# Side-chain substitutions in an antibody Fv against a JAB domain-containing protein

A surface that mixes opposite charges with exposed hydrocarbon asks a binder to pair polar groups and cover nonpolar ones at once. This site, on a JAB domain-containing protein from Epsilonproteobacteria, combines a charged helix, a pair of strand tyrosines, a polar loop and an isoleucine-rich loop. All structures and binding effects described here are computed, not measured.

Target sequence: MIKMSKNLKVEFDNYCIKKLKKYQQKNGEPESGGILVGEIYPKQNKVIIKDIVVSKKAKRSFRGINIDKKEMQEELEKIREKTNYRYYYIGDWHTHPEKYPKPSWIDKISYKKTLQNIIIQTNFVVFLIVGNGKDLTKSMWLEVKFIKK

Starting Fv: VH: DVQLQESGPSLVKPSQTLSLTCSVTGDSITNNYLSWIRKFPGNRLEYMGYVGNEDDTEYNPSLKSRISITRDTSKNQYYLDLNSVTTEDTATYYCANSSFYYWGQGTLVTVSA VL: DIVLTQSPATLSVTPGNSVSLSCRASQSIFVYLHWYQQKSHESPRLLIKAAFLRASGIPSRFSGSGSGTDFTLSINSVETEDFGMYFCQQRLNGLATFGGGTKLEIK

Structure prediction before any mutation:
Amino acid sequence: MIKMSKNLKVEFDNYCIKKLKKYQQKNGEPESGGILVGEIYPKQNKVIIKDIVVSKKAKRSFRGINIDKKEMQEELEKIREKTNYRYYYIGDWHTHPEKYPKPSWIDKISYKKTLQNIIIQTNFVVFLIVGNGKDLTKSMWLEVKFIKK
Amino acid sequence: DVQLQESGPSLVKPSQTLSLTCSVTGDSITNNYLSWIRKFPGNRLEYMGYVGNEDDTEYNPSLKSRISITRDTSKNQYYLDLNSVTTEDTATYYCANSSFYYWGQGTLVTVSA
Amino acid sequence: DIVLTQSPATLSVTPGNSVSLSCRASQSIFVYLHWYQQKSHESPRLLIKAAFLRASGIPSRFSGSGSGTDFTLSINSVETEDFGMYFCQQRLNGLATFGGGTKLEIK
């Protein structure tokens, strides 16, 4: 298990930011979501989110073990093959149609279920909500949740 | 149609350097990764290491002092050099892409006096 | 160092019967275990990636399961072309490790 400390730094690669901007939710559009993938630097207590996987289904279709586990694992495996297995699952993302997103009640339930059921090689999960602001870095909600051993 | 093919000597004397080439057809190697694997008598497989994009490389720690994996993108070829060989290095040597979906046919190298 | 231990070393089976091959990792590798088949005088062939994902062109009688440290390759109704060596491989990071193999032979 890759163990990280509570002062974890989370950075986004420019490619990842550009890709997330393509999925920002406009008024009346369904939300998008998926998983975050990236590199882990234990010595620097840092992760760099390098890419996203976009779910073809609704926001709740990619959660943990329960839905499309095979499809999401297939897409993760393709990314890992292309990066010589340097990229890891880092967390989950989805979109909100507001500039300053905050998790809804449904989101909070979903995060709790993810943390209860997830089997991963790290001691943390990153949860990201992407808003619709022009400057994405100022239009997101991000939380790192640490998993007890 | 990606194809990998190993080439090199089939017999090497102890203490010499074993040098093998993996030739790739059907794709450019510039942005790809390639691994070397060997199979010993008795059917044990050992992952030796890789080289890839921007000459990124990593070796099996048990071989680190003796191994070099390199490439020449202009020739579309990868190379394995294993120094100071002994009879324990007798094996069939394979090259394979990073997903291990494509493998060469393998080349048997015998280390014998 | 991640060590993969395969069992049994040899498995004798009559065609038509089903078998399970075991691979145990010395530490958790989550789902990052791959399975390969190697027949005499052939290169290894990828069967299963990430514990349970069949590679392209692999018959449905092959399936994989497990996570963490204990993994299983199942072959439902073994066919005569299935005899040979089976290897597990971890690919948690850039360097891979192979198990010692299981020989599947006709009973």
């Amino acid at each position: 298990m890759i163990k990280m400390s509570k002062n974890l730094k989370v950075e986004f690669d420019n490619y990842c930011i550009k890709k997330l901007k393509k999925y920002q939710q406009k008024n009346g559009e369904p939300e998008s979501g998926g998983i975050l993938v990236g590199e882990i630097y234990p010595k620097q207590n840092k992760v760099i989110i390098k890419d996203i996987v976009v779910s073809k289904k609704a926001k709740r279709s990619f959660r943990g073990i329960n839905i499309d586990k095979k499809e999401m694992q297939e897409e993760l495996e393709k990314i890992r093959e292309k990066t010589n297995y340097r990229y890891y699952y880092i967390g989950d993302w989805h979109t909100h149609p507001e500039k300053y997103p905050k998790p809804s009640w449904i989101d909070k339930i979903s995060y709790k279920k993810t943390l209860q059921n997830i089997i991963i090689q790290t001691n943390f999960v990153v949860f990201l909500i992407v808003g619709n602001g022009k400057d994405l870095t100022k239009s997101m909600w991000l939380e790192v949740k640490f998993i007890k051993k | 149609d990606v194809q990998l093919q190993e080439s090199g000597p089939s017999l090497v004397k102890p203490s010499q350097t074993l040098s093998l080439t993996c030739s790739v057809t059907g794709d450019s190697i510039t942005n790809n990764y390639l691994s070397w694997i060997r199979k010993f008598p008795g059917n044990r497989l050992e992952y030796m290491g890789y080289v890839g994009n921007e000459d990124d490389t990593e070796y099996n720690p048990s071989l680190k002092s003796r191994i070099s994996i390199t490439r020449d993108t202009s020739k579309n070829q990868y190379y394995l050099d294993l120094n100071s060989v002994t009879t324990e290095d007798t094996a069939t040597y394979y090259c394979a892409n990073s997903s291990f979906y494509y493998w060469g046919q393998g080349t048997l190298v015998t280390v014998s006096a | 160092d991640i060590v993969l231990t395969q069992s049994p070393a040899t498995l004798s089976v009559t065609p038509g019967n089903s078998v399970s091959l075991s691979c145990r990792a010395s530490q958790s590798i989550f789902v990052y275990l791959h399975w390969y088949q190697q027949k005499s005088h052939e290169s290894p062939r990828l069967l299963i990636k990430a514990a349970f994902l069949r590679a392209s062109g692999i018959p449905s009688r092959f399936s994989g399961s497990g996570s963490g440290t204990d993994f299983t390759l199942s072959i439902n109704s073994v066919e005569t072309e299935d005899f040979g060596m089976y290897f597990c491989q971890q690919r948690l990071n850039g360097l891979a490790t192979f198990g010692g193999g299981t020989k599947l032979e006709i009973k």

Numbering is sequential along each chain. Binder residues carry a VH or VL prefix, and unprefixed residues belong to the target. Each mutant is made from, and compared with, the incumbent, the best design so far.

## 1. VH Ser98Leu

VH Ser98, in CDR-H3, hydrogen-bonds to the Glu81 backbone. Modelled with the target, the leucine mutant is seemingly a far weaker binder. No reliable pose emerges, so crowding by the larger side chain is only a guess.

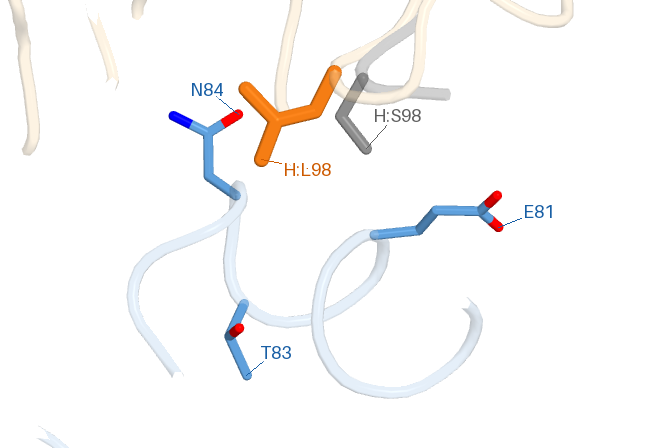
VH Ser98Leu near Glu81, Thr83 and Asn84, with the old side chain gray, the new one orange and target residues blue. Here and below, any dashes link polar atoms that lie close in one sampled model; some don't hold up in repeat predictions, and the text doesn't count them.

## 2. VH Tyr33Leu

VH Tyr33, in CDR-H1, rests against Asn84. With leucine here, the interface is predicted to bind worse. Leucine still meets Asn84, but hydrogen bonds from VH Ser98 to Glu81 and VL Arg91 to Asn84 disappear, suggesting that tyrosine helps align its neighbours.

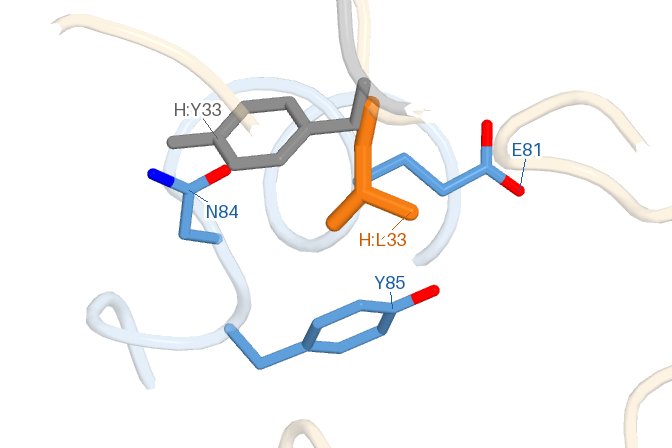
VH Tyr33Leu with Glu81, Asn84 and Tyr85.

## 3. VH Asn31Asp

VH Asn31, in CDR-H1, has no persistent target contact. With aspartate, computed binding is about as strong as in the incumbent, which stays. Aspartate also finds no partner, so its charge probably lies too far away to matter.

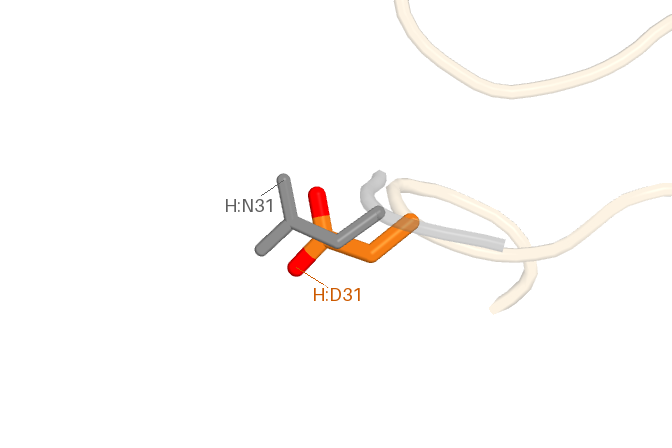
Close-up of VH Asn31Asp.

## 4. VH Ser99Ala

VH Ser99, in CDR-H3, lies against Glu81. The model suggests that alanine leaves affinity higher than before, and this mutant becomes the incumbent. Alanine keeps the contact, VH Tyr101 now packs against and hydrogen-bonds to Glu81, and VH Ser98 trades its Glu81 backbone bond for one to Asn84. Removing the hydroxyl may let the loop settle more favourably.

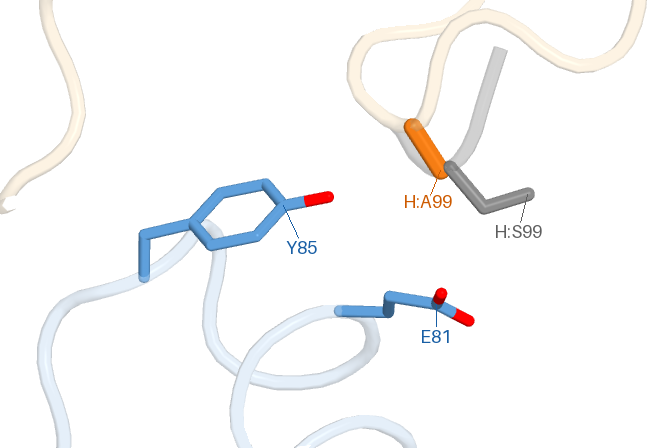
VH Ser99Ala with Glu81 and Tyr85.

## 5. VH Tyr33His

In the incumbent, VH Tyr33 touches Asn84 and hydrogen-bonds to Arg86. When histidine replaces it, predicted affinity falls. The Asn84 contact survives but the Arg86 bond does not, perhaps because the smaller ring lacks tyrosine's reach.

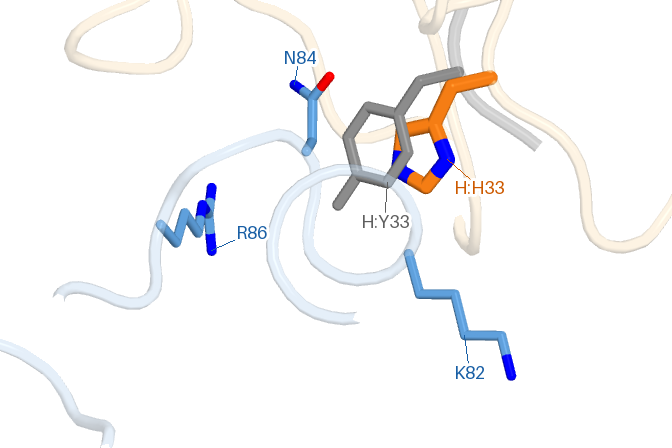
VH Tyr33His with Lys82, Asn84 and Arg86.

## 6. VH Tyr50Asp

VH Tyr50, in CDR-H2, only grazes Asn84 and Arg86. Aspartate reads as a large loss for predicted binding. The mutant cannot be placed with confidence, and such light contacts do not explain the loss. The ring may support neighbouring binder loops.

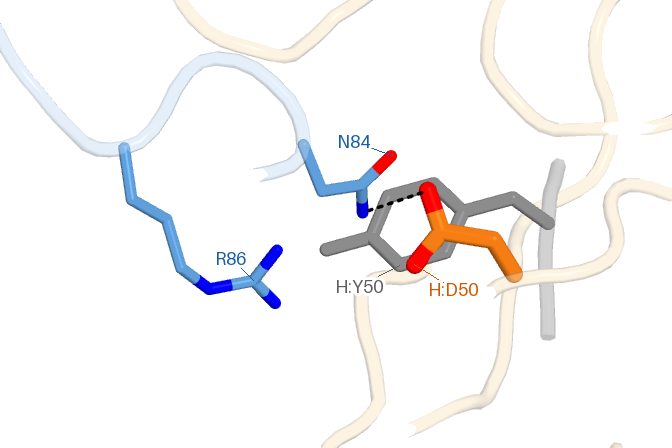
VH Tyr50Asp with Asn84 and Arg86.

## 7. VL Gly94Pro

VL Gly94, in CDR-L3, brushes Asn84 and Tyr85. In the modelled complex, the proline mutant appears to be a stronger binder, and it is carried forward. Proline packs against Arg86. VL Tyr32 gains contact with Tyr88 and a hydrogen bond to the Tyr89 backbone, while VL His34 bonds to Glu77. Proline's constrained ring plausibly holds the loop in a shape that suits the site.

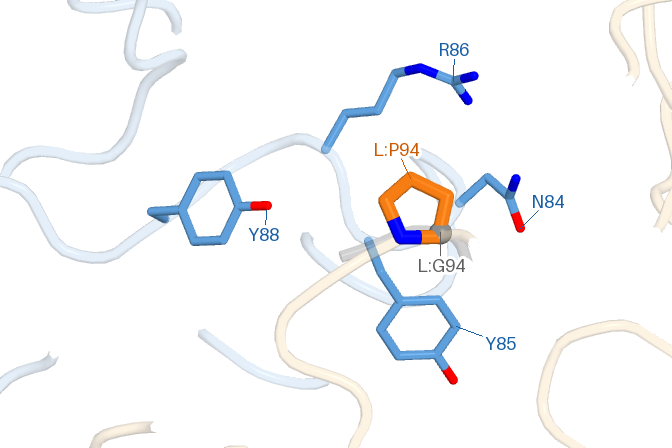
VL Gly94Pro with Asn84, Tyr85, Arg86 and Tyr88.

## 8. VL Tyr32Trp

VL Tyr32, in CDR-L1, lies against Arg80 and Tyr88 and hydrogen-bonds to the Tyr89 backbone. With tryptophan, the interface is expected to bind far worse. The indole contacts Leu76 and Arg80 but leaves both tyrosines, and the bond from VL His34 to Glu77 is lost. VL Ser28 shifts from Ile120 to Met1, suggesting that the bulkier ring displaces the loop.

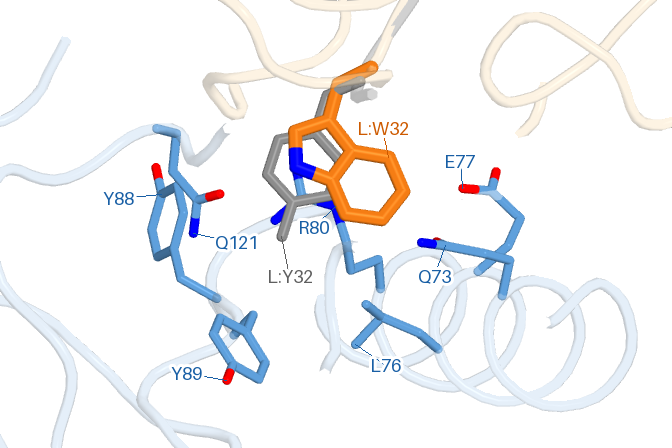
VL Tyr32Trp with Leu76, Arg80, Tyr88 and Tyr89.

## 9. VL Ser28Leu

VL Ser28, in CDR-L1, hydrogen-bonds to the Ile120 backbone. In the leucine mutant, modelled binding is stronger than in the incumbent, which it replaces. Leucine packs against Met1 and Gln121, and framework VL Ser67 gains a hydrogen bond to the Ile119 backbone. The added packing and new bond apparently outweigh the bond surrendered.

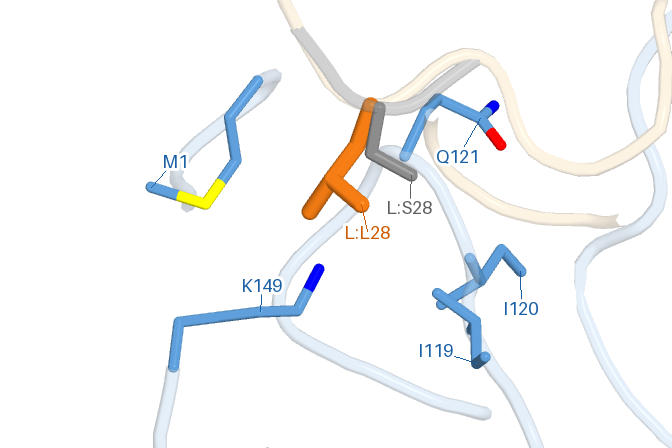
VL Ser28Leu with Met1, Ile119, Ile120 and Gln121.

## 10. VL Tyr32Ile

VL Tyr32 still engages Arg80, Tyr88 and the Tyr89 backbone. The model suggests that isoleucine leaves affinity far lower. It touches Tyr85 instead, while VH Tyr101 loses Glu81 and VL Leu28 loses Met1. A short, branched hydrocarbon cannot supply tyrosine's hydrogen bond, and the distant losses suggest that the whole Fv shifts.

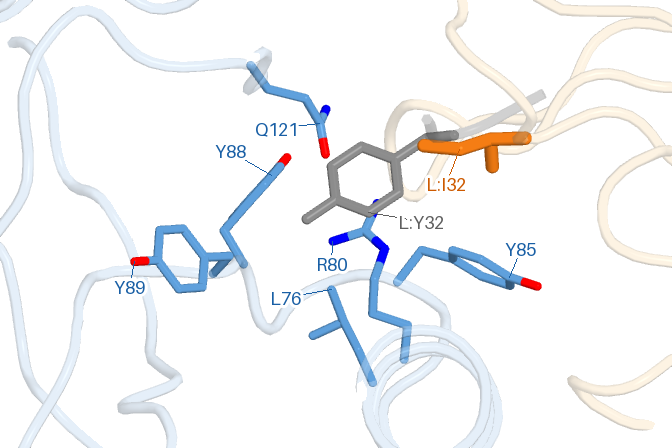
VL Tyr32Ile with Arg80, Tyr85, Tyr88 and Tyr89.

## 11. VL Pro94Leu

VL Pro94 sits against Arg86. When leucine takes its place, predicted affinity falls sharply. No dependable pose is available to inspect. Since proline outperforms both glycine and leucine, its compact, rigid ring probably matters more than hydrophobicity alone.

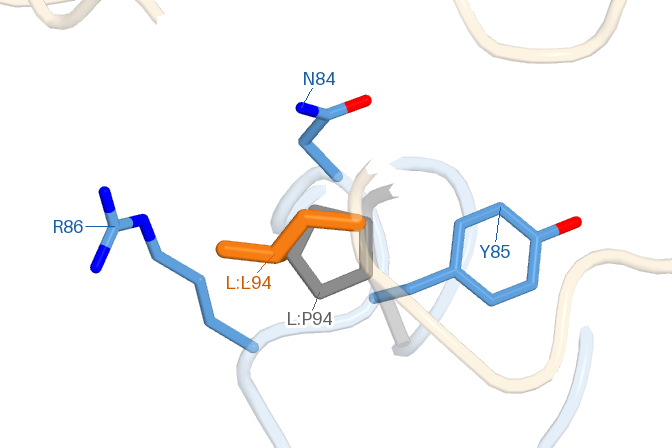
VL Pro94Leu with Asn84, Tyr85 and Arg86.

## 12. VH Ser98Ala

VH Ser98 now makes only glancing contact with Asn84 and Tyr85. Alanine amounts to a loss for computed binding. Its contacts are the same and do not explain the result. With leucine also disfavoured, the position may need a small, polar side chain.

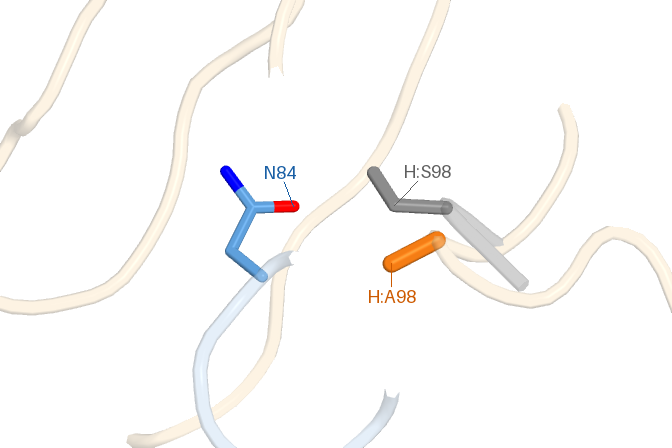
VH Ser98Ala with Asn84.

## 13. VL Leu92Tyr

VL Leu92, in CDR-L3, packs against Tyr88 and Gln121, and its backbone hydrogen-bonds to Arg80 and Tyr88. As modelled, the tyrosine mutant is seemingly a much weaker binder. It touches Ile2 and bonds to that residue's backbone, keeping the Gln121 contact and Tyr88 bond but losing the Arg80 bond and Tyr88 packing. VL Phe30 leaves Ile67 and Tyr89 for Gln121, which VL Leu28 releases. The longer side chain probably disturbs the adjacent CDR-L1.

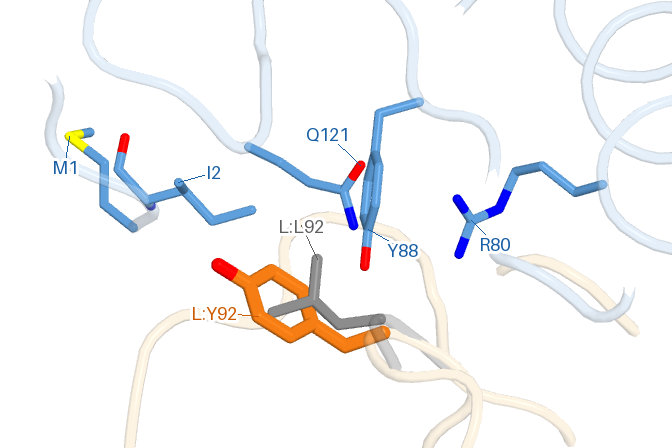
VL Leu92Tyr with Ile2, Arg80, Tyr88 and Gln121.

## 14. VH Tyr33Lys

VH Tyr33 contacts Asn84 in the incumbent. With lysine, the interface is predicted to bind far worse. Lysine leaves Asn84 and hydrogen-bonds to the Lys82 backbone. New contacts appear, including a salt bridge from VH Glu58 to Arg86, but VL Leu28 loses Gln121 and VL Phe30 loses Ile67 and Tyr89. Like leucine and histidine, lysine seems unable to reproduce the fit of the phenolic ring.

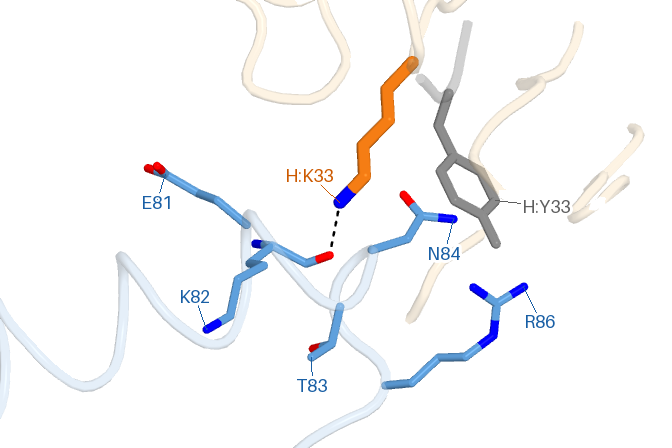
VH Tyr33Lys with Lys82, Asn84 and Arg86.

## 15. VL Tyr32Asn

VL Tyr32 combines packing against Arg80 and Tyr88 with its Tyr89 backbone bond. In the asparagine mutant, computed binding is far weaker than in the incumbent. Asparagine bonds to Gln121 instead, VH Tyr50 loses a hydrogen bond to Arg86, and VH Tyr101 loses Glu81. Polarity without tyrosine's length and flat surface appears insufficient.

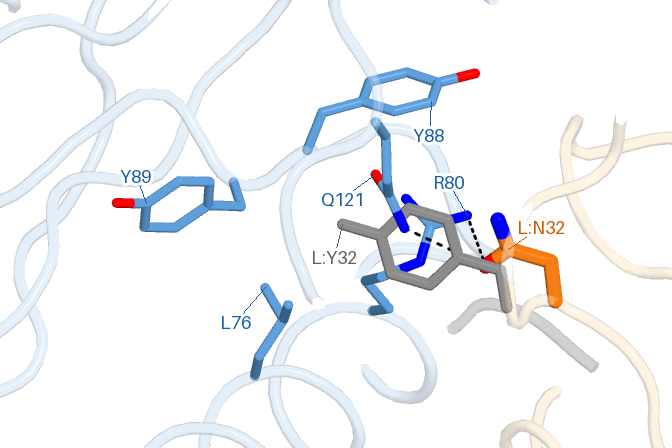
VL Tyr32Asn with Arg80, Tyr88, Tyr89 and Gln121.

## 16. VH Asp56Ser

VH Asp56, in CDR-H2, forms a salt bridge with Arg86. The model suggests that serine leaves affinity much lower. Serine scarcely reaches Arg86, and despite some new VH contacts, VH Tyr101 loses Glu81 and VL Leu28 loses Met1. The charge pair likely helps orient the whole Fv.

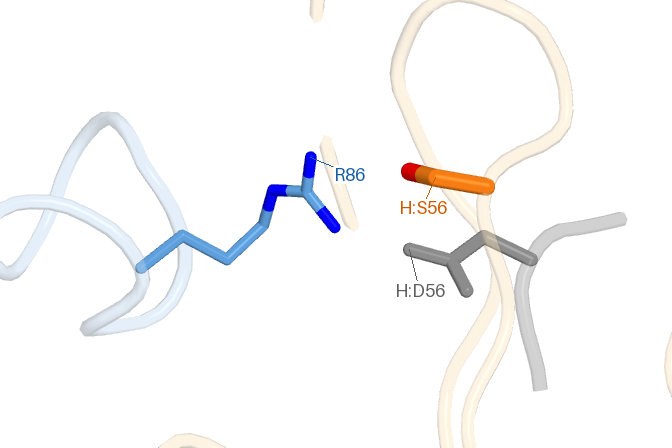
VH Asp56Ser with Arg86.

## The resulting design

The best design is VH Ser99Ala + VL Gly94Pro + VL Ser28Leu. It is predicted to bind far better than the starting Fv, with a confidently modelled interface.

Final Fv: VH: DVQLQESGPSLVKPSQTLSLTCSVTGDSITNNYLSWIRKFPGNRLEYMGYVGNEDDTEYNPSLKSRISITRDTSKNQYYLDLNSVTTEDTATYYCANSAFYYWGQGTLVTVSA VL: DIVLTQSPATLSVTPGNSVSLSCRASQLIFVYLHWYQQKSHESPRLLIKAAFLRASGIPSRFSGSGSGTDFTLSINSVETEDFGMYFCQQRLNPLATFGGGTKLEIK

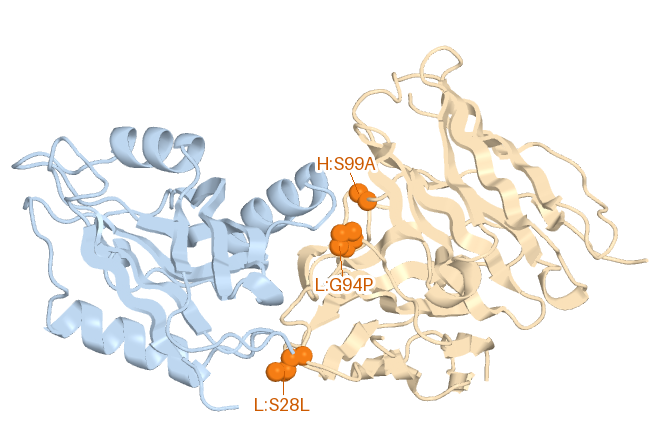
The final complex, with the target pale blue, the binder pale orange and side chains that differ from the start as orange spheres.

## What this target wants from a binder

Around Arg80, Tyr88 and Tyr89, the predictions favour VL Tyr32, which both packs and hydrogen-bonds, and the aliphatic VL Leu92. At Asn84 and Arg86, they favour the negative charge of VH Asp56, the phenolic rings of VH Tyr33 and VH Tyr50, and a rigid VL Pro94. Near Glu81, small side chains fare best, polar at VH Ser98 and nonpolar at VH Ala99. Beside Met1 and Gln121, hydrophobic VL Leu28 is preferred to serine. In the model, VL Phe30 also covers an isoleucine-rich patch and VL Lys49 pairs with Glu81, although no substitution tests either.

The predictions argue against removing the charge that faces Arg86, replacing those VH and VL tyrosines with residues that mimic only part of their chemistry, and adding bulk at VH Ser98, VL Leu92 or VL Pro94. They favour new contacts that leave the surrounding network intact.